Side-chain swaps in a nanobody against a Microbulbifer antitoxin domain

The target is an antitoxin Xre-like helix-turn-helix domain-containing protein from an unclassified Microbulbifer, and the sequence shown may be just one domain of it. The binder is a 119-residue nanobody (VHH). All structures and binding effects here come from computation rather than experiment.

Target: MAIPAHAPQVSEDQVLLEAVLNTADHLGFKKKELSEIIHLDERTLRRRSGLAPQSAEGQLALLLVRAYRSAFVLMGGEEGARTWFATANRAL

Starting nanobody: QVQLVESGGGLVQAGGSLRLSCAASGSFFGLATLGWYRQAPGKQRELVATIRSRSKTNYADSVKGRFTISRDNAKNTVYLQMNSLKPEDTAVYYCRHKSFEYNYAADYWGQGTQVTVSS

Backbone model:
């Protein structure tokens, strides 16, 4: 893909970080809860500009994003997915 | 493949208002980060506003208090309400859709809509 010199560039690391933050927002997770799931301390998470997909933390983030996408489809939307994750979290 | 179609641009007097719309098709909209950018002639494309899921928003300083970004996930549409328009707001406005698909980052841009603010 050719990008004009004046267009903003995108980094894969930035997009993954945004996706997992968006997932956490949809699920109602606080930053502390997200930090525990992806194994990245809360202060580092707040300061991060990206999350490399091949890192240990990035792989956990990918799993969360993918799990949310599947739950969204199977449970009929955002509310269904949130309820499913809340129920699964209580059972753990 | 996400397709983005902007609408709502046009010519407006200074002090007036416009509402831009950007309809996204062929996408899983829920995890996308959406935004509006603008480019005036001879200038670099600049951020105007972004919205993440659940109304996390960010604005350029030059538009704070005048512009509002919003999204309607049921319609797969992002909006930019532009109030108190100034000649300096004249630009082509572009919709941007960023998402992480199953195994890759995706970044889509619309074709742009012209906004012209006359003095």

Numbering runs sequentially along each chain and follows no antibody scheme.

The starting design lies across the target's helices. In CDR1, Phe28 and Leu31 rest against target Tyr68 and Arg69, while Thr33 hydrogen-bonds to target Asn22. In CDR2, Arg52 also bonds to Asn22 and forms a salt bridge with target Asp25. CDR3 pairs Lys98 with target Glu18 and sets Phe100 among target Glu12, Val15, Leu16, Pro53 and Leu62. Framework residues Tyr37, Arg45 and Trp109 meet Pro8 in the target's N-terminal loop.

Every swap is in the nanobody, and each variant is built on and compared with the best design so far, called the template.

1. Lys98Arg + Phe100Trp is predicted to strengthen binding. Arg98 keeps the salt bridge to target Glu18 and also leans on target Val10, plausibly helped by arginine's longer reach and flat guanidinium group. Trp100 places a larger ring against the same residues that phenylalanine touched. Elsewhere, binder Arg96 gains a hydrogen bond to the backbone of target Pro8, and binder Arg45 reaches target Pro4. This variant alone cannot divide the credit between the swaps, and both enter the template.

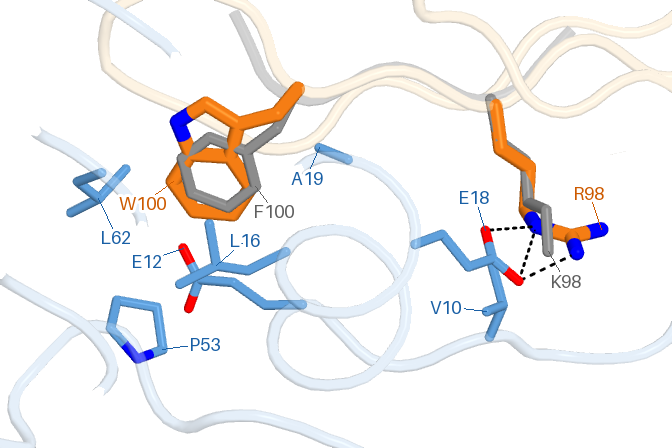
Lys98Arg and Phe100Trp near target Val10, Glu12, Leu16, Glu18, Pro53 and Leu62, with old side chains in gray, new ones in orange and target residues in blue. Each close-up shows one of several predicted models, with close polar atoms joined by dashes; the text counts only contacts that most of the models share.

2. With Thr33Glu + Arg54Asn, the modelled interface deteriorates sharply. No reliable placement of the nanobody emerges, so only the old contacts offer clues. Thr33 lies against target Glu18 and bonds to Asn22, and a glutamate there would bring two negative charges together. Arg54, though close to the target's like-charged Arg82, forms a salt bridge with target Glu78 that neutral asparagine cannot supply. Either swap could be responsible, and neither is kept.

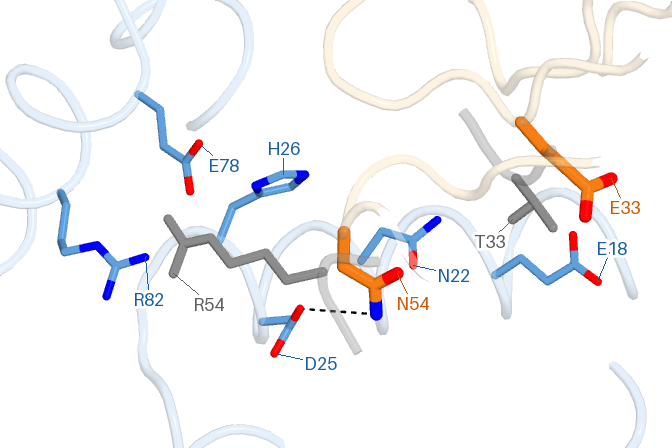
Thr33Glu and Arg54Asn with target Glu18, Asn22, Asp25, Glu78 and Arg82.

3. The Tyr102Phe + Ala105Glu variant is predicted to bind more weakly. Phe102 retains the backbone hydrogen bond to target Arg66 but no longer nestles against that residue. Glu105 touches target Glu12 and Val15 as alanine did, now with a negative charge beside Glu12. Repulsion is a plausible cause, although the swaps are not separated here. A salt bridge gained between binder Glu101 and target Arg69 does not compensate, and the template stands.

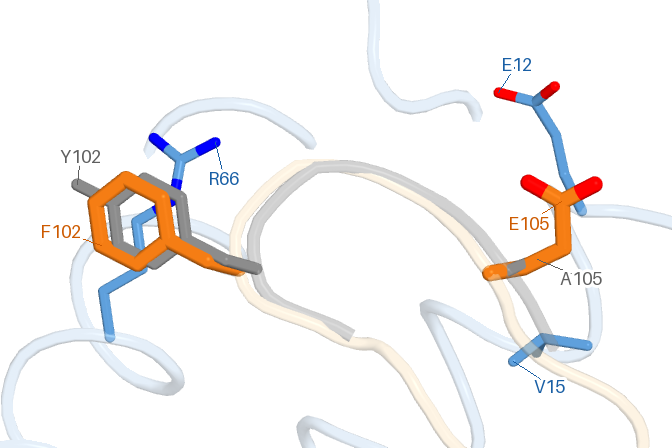
Tyr102Phe and Ala105Glu beside target Glu12, Val15 and Arg66.

4. Ser99Val leaves predicted binding essentially unchanged. Serine only grazes target Val15, and valine does no more. A more hydrophobic side chain helps when it buries surface, and this position seems too peripheral for that. Ser99 stays.

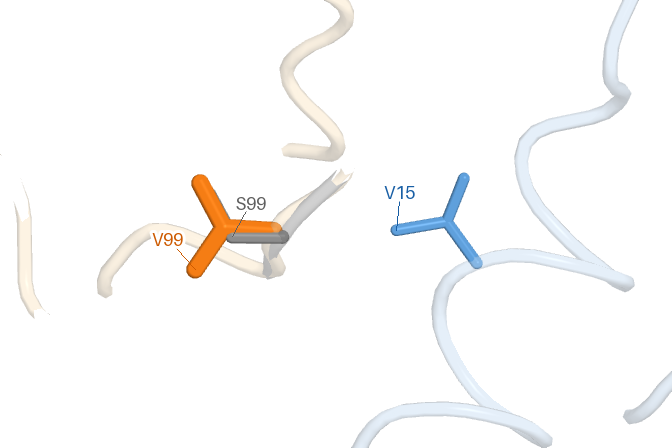
Ser99Val next to target Val15.

5. Arg52Lys + Ala105Gly is predicted to weaken binding. Arg52 lies along target Leu21 and Asn22, hydrogen-bonds to the backbone of the first and to the second, and pairs with Asp25. Lys52 has the same charge but only brushes Asn22, which suggests that the guanidinium group's shape and multiple donors matter. Gly105, meanwhile, trades alanine's contacts with target Glu12 and Val15 for a backbone hydrogen bond to Glu12. Both losses may contribute, and the pair is dropped.

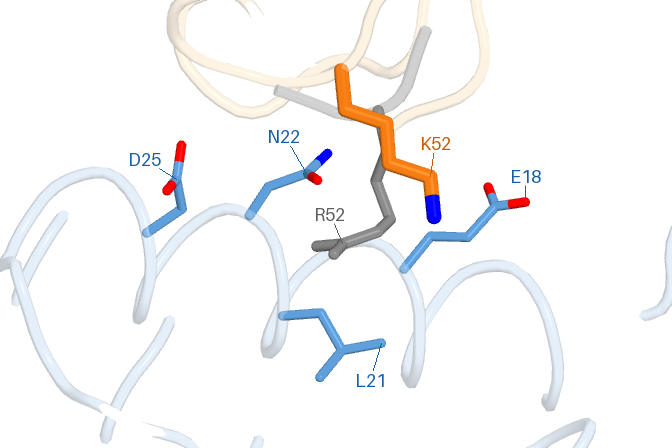
Arg52Lys with target Glu18, Leu21, Asn22 and Asp25.

6. For Thr33Leu + Arg96His, predicted binding is much weaker. Leucine has no hydroxyl to bond with target Asn22, and it makes only glancing contact with that residue and Glu18. The shorter His96 gives up arginine's bond to the backbone of target Pro8 and its contact with Val10. Binder Arg52 also loses its hydrogen bonds to target Leu21 and Asn22, so the disturbance extends beyond the swapped positions. The template is unchanged.

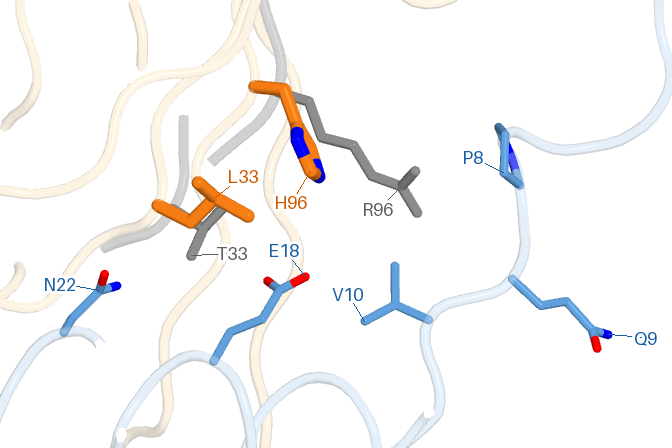
Thr33Leu and Arg96His with target Pro8, Val10, Glu18 and Asn22.

7. Arg96Met makes little difference to the modelled binding. Like histidine, methionine has no lasting contact with the target, and the bridge from binder Arg54 to target Glu78 disappears as well. Those interactions therefore look dispensable. By inference, Leu33 is the likelier cause of the decline in variant 6, though histidine could have a cost of its own. Arg96 is retained.

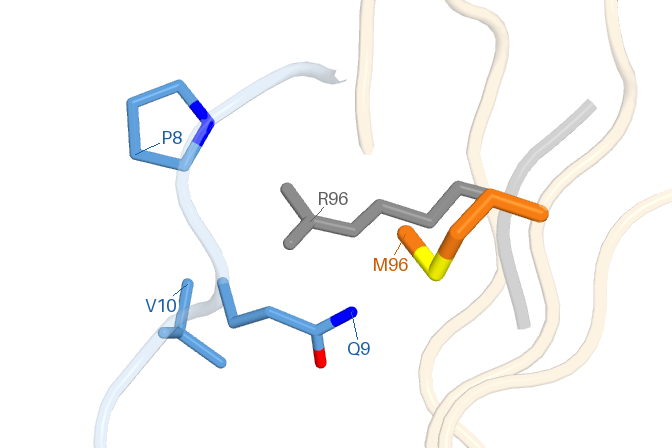
Arg96Met near target Pro8, Gln9 and Val10.

8. Phe28Ile + Asn103Ser is predicted to bind about as tightly as the template. Ile28 settles against target Arg69 and Phe72, whereas Phe28 makes no consistent contact in this template. Ser103 loses asparagine's hydrogen bond to target Arg66, while binder Glu101 gains a salt bridge to target Arg69. Gains and losses may cancel, or each may be minor. Neither swap is adopted.

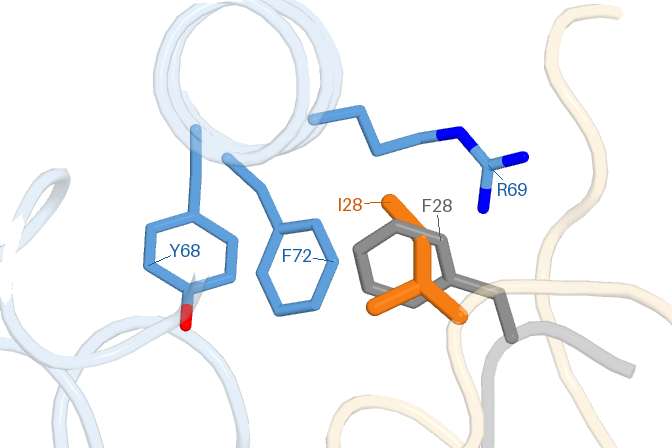
Phe28Ile by target Tyr68, Arg69 and Phe72.

9. Thr33Glu + Asn103Ser is predicted to weaken binding greatly. Glu33 scarcely reaches target Glu18 and Asn22, threonine's hydrogen bond is gone, and binder Arg52 again loses its bonds to target Leu21 and Asn22. Ser103 only skims target Arg66, as it did when tolerated in variant 8, so Glu33 is the probable culprit. Charge may play a part, but the similar outcome with neutral Leu33 suggests that losing the small hydroxyl-bearing side chain is itself costly. The variant is discarded.

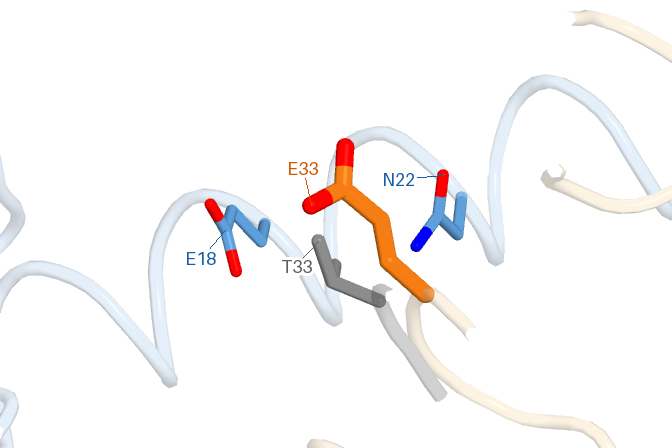
Thr33Glu facing target Glu18 and Asn22.

10. The modelled interface deteriorates markedly with Arg98Ser + Tyr102Ile. Ser98 touches target Val15 and hydrogen-bonds to Glu18, but the salt bridge and the contact with Val10 are lost. Ile102 keeps only the backbone bond to target Arg66. Binder Tyr37 and Arg45 also let go of target Pro8 and Pro4, and new hydrogen bonds from binder Ser53 to target Asn22 and His26 do not make up the difference. Removing the positive charge opposite Glu18 is a likely cause, though not an isolated one. Both swaps are set aside.

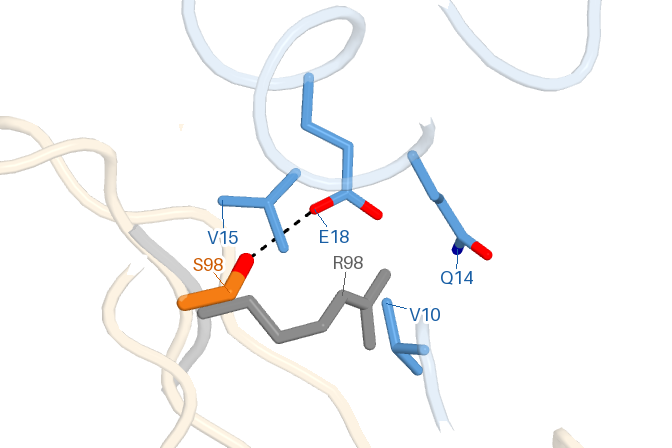
Arg98Ser among target Val10, Gln14, Val15 and Glu18.

11. Gly30Ile is predicted to make the nanobody bind more tightly. Glycine offers only a backbone hydrogen bond to target His26. Isoleucine preserves it and adds a branched hydrophobic side chain against target His26, Phe72 and Glu78. The gain can be assigned to this single swap, and it probably comes from covering surface that glycine leaves bare. Ile30 joins Arg98 and Trp100 in the template.

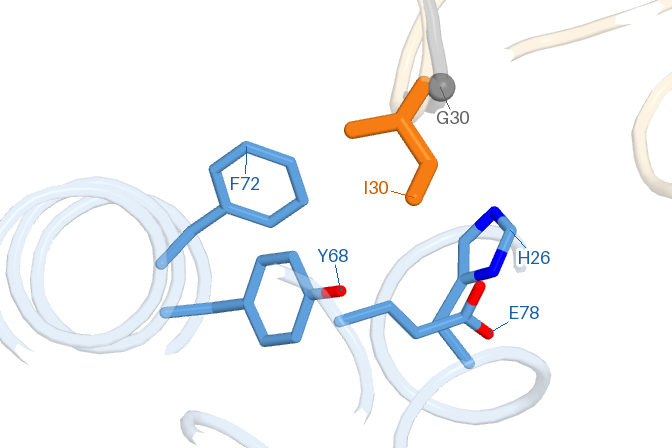
Gly30Ile with target His26, Tyr68, Phe72 and Glu78.

12. Leu31Gln has no appreciable effect on predicted binding. Gln31 keeps the backbone bond to target Asn22 and the contact with Tyr68, and adds hydrogen bonds to target Thr23, Arg69 and the Val65 backbone. However, binder Ile30 shifts toward target Tyr68, losing its bond to His26 and its contacts with Phe72 and Glu78. That trade, along with the cost of stripping water from an amide, may explain why the extra bonds bring no gain. Leu31 remains.

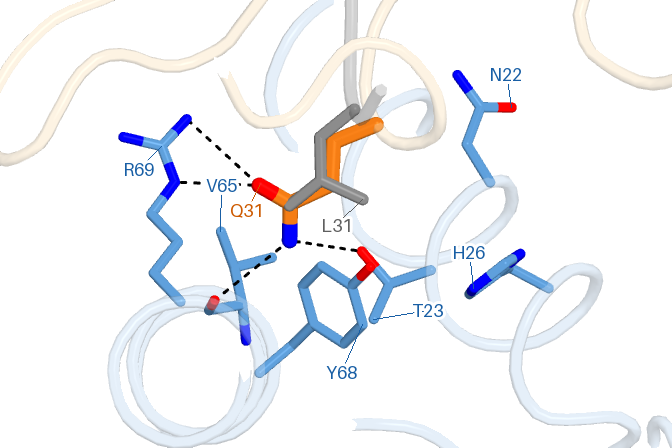
Leu31Gln amid target Asn22, Thr23, Val65, Tyr68 and Arg69.

13. With Thr33Pro, the nanobody is predicted to bind far more weakly. Proline still sits against target Glu18 and Asn22 but cannot donate a hydrogen bond, and its ring constrains the backbone. Binder Arg52 loses its own bond to Asn22, and binder Leu31 pulls away from target Asn22 and Thr23. This single swap shows that position 33 is sensitive by itself. Taken with the glutamate and leucine variants, it suggests that threonine supports the whole network around Asn22, and Thr33 is kept.

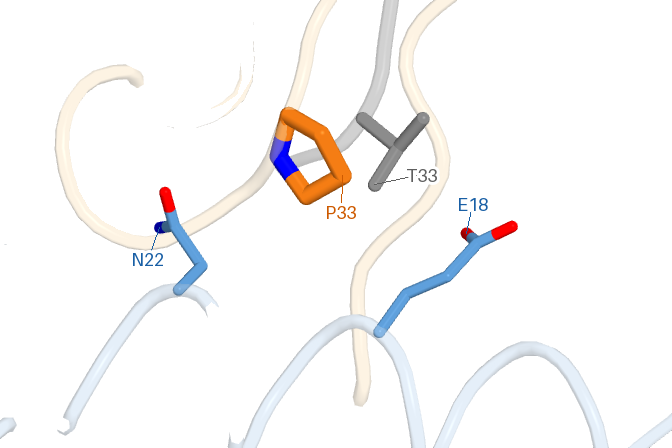
Thr33Pro against target Glu18 and Asn22.

14. Tyr102Gly + Ala106Gly leaves the modelled interface about as good as before. Gly102 maintains the backbone bond to target Arg66 without any side chain, and position 106 goes from no regular contact to a faint one with target Val15. The tyrosine ring thus appears expendable. That points toward Glu105 in variant 3 and Ser98 in variant 10 as the costlier swaps, although those used an earlier template. The glycines are not carried forward.

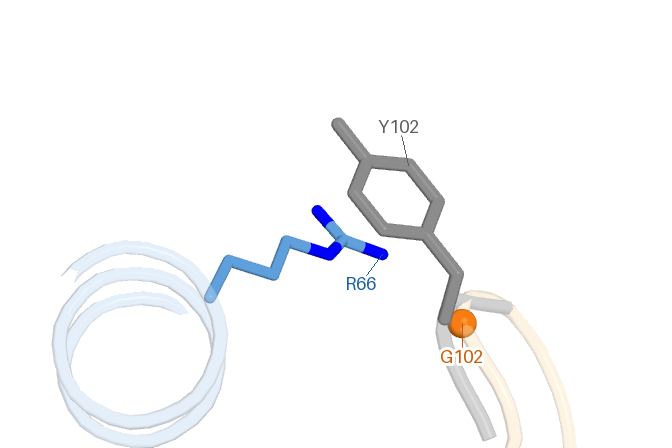
Tyr102Gly beside target Arg66.

15. Phe28Trp is predicted to weaken binding. In the current template Phe28 rests on target Arg69 and Phe72, and tryptophan keeps both contacts while adding Val73. The contacts do not explain the decline, though the bulkier ring may be harder to accommodate. Phe28 stays in place.

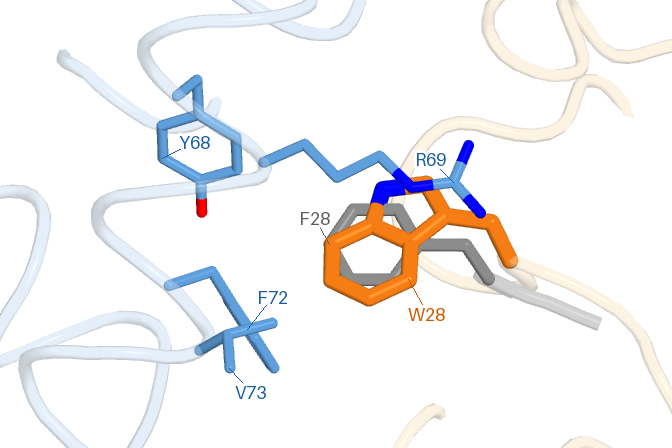
Phe28Trp with target Tyr68, Arg69, Phe72 and Val73.

16. Trp100Phe, a return to the starting residue, leaves predicted binding much the same. Either ring touches target Glu12, Val15, Leu16, Pro53 and Leu62, so phenylalanine seems large enough for this patch. The result suggests that Arg98 supplied most of the gain in variant 1, with the caveat that Ile30 is now present too. The template keeps Trp100.

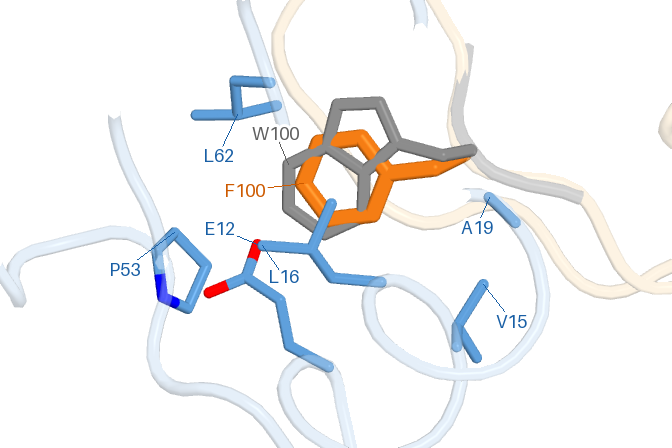
Trp100Phe among target Glu12, Val15, Leu16, Pro53 and Leu62.

The best design overall is variant 11, carrying Gly30Ile + Lys98Arg + Phe100Trp. It is predicted to bind much more tightly than the starting nanobody, and its interface is modelled with confidence.

Final nanobody: QVQLVESGGGLVQAGGSLRLSCAASGSFFILATLGWYRQAPGKQRELVATIRSRSKTNYADSVKGRFTISRDNAKNTVYLQMNSLKPEDTAVYYCRHRSWEYNYAADYWGQGTQVTVSS

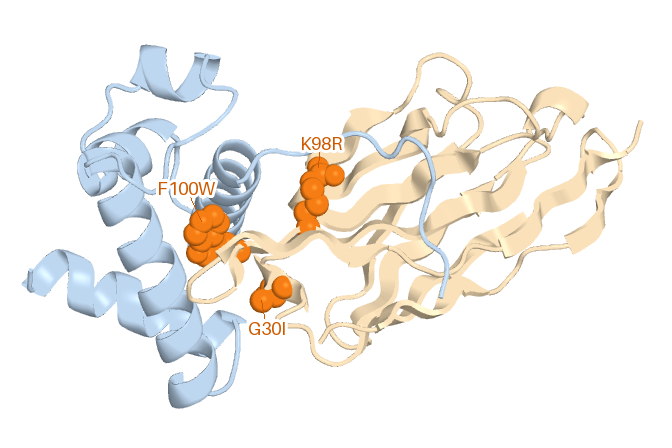
The whole final complex, with the target in pale blue, the nanobody in pale orange and the Gly30Ile, Lys98Arg and Phe100Trp side chains as orange spheres.

Against this target, the predictions favor a polar core built on the helix bearing Glu18, Asn22 and Asp25. On the binder, that means threonine at 33 to bond with Asn22, arginine at 98 opposite Glu18, and probably arginine at 52 to span Asn22 and Asp25. On either side they favor hydrophobic cover: isoleucine at 30 against target His26 and Phe72, and tryptophan or phenylalanine at 100 against target Val15, Leu16 and Leu62. Binder positions 31, 96, 99, 102, 103 and 106 look more permissive, with position 102 holding target Arg66 through its backbone.

The predictions argue most strongly against replacing binder Thr33, and also against enlarging Phe28 to tryptophan. Paired swaps suggest, less directly, that a binder should avoid giving up the arginine at 52 or the positive charge at 98, and avoid placing acidic side chains beside target Glu12 or Glu18.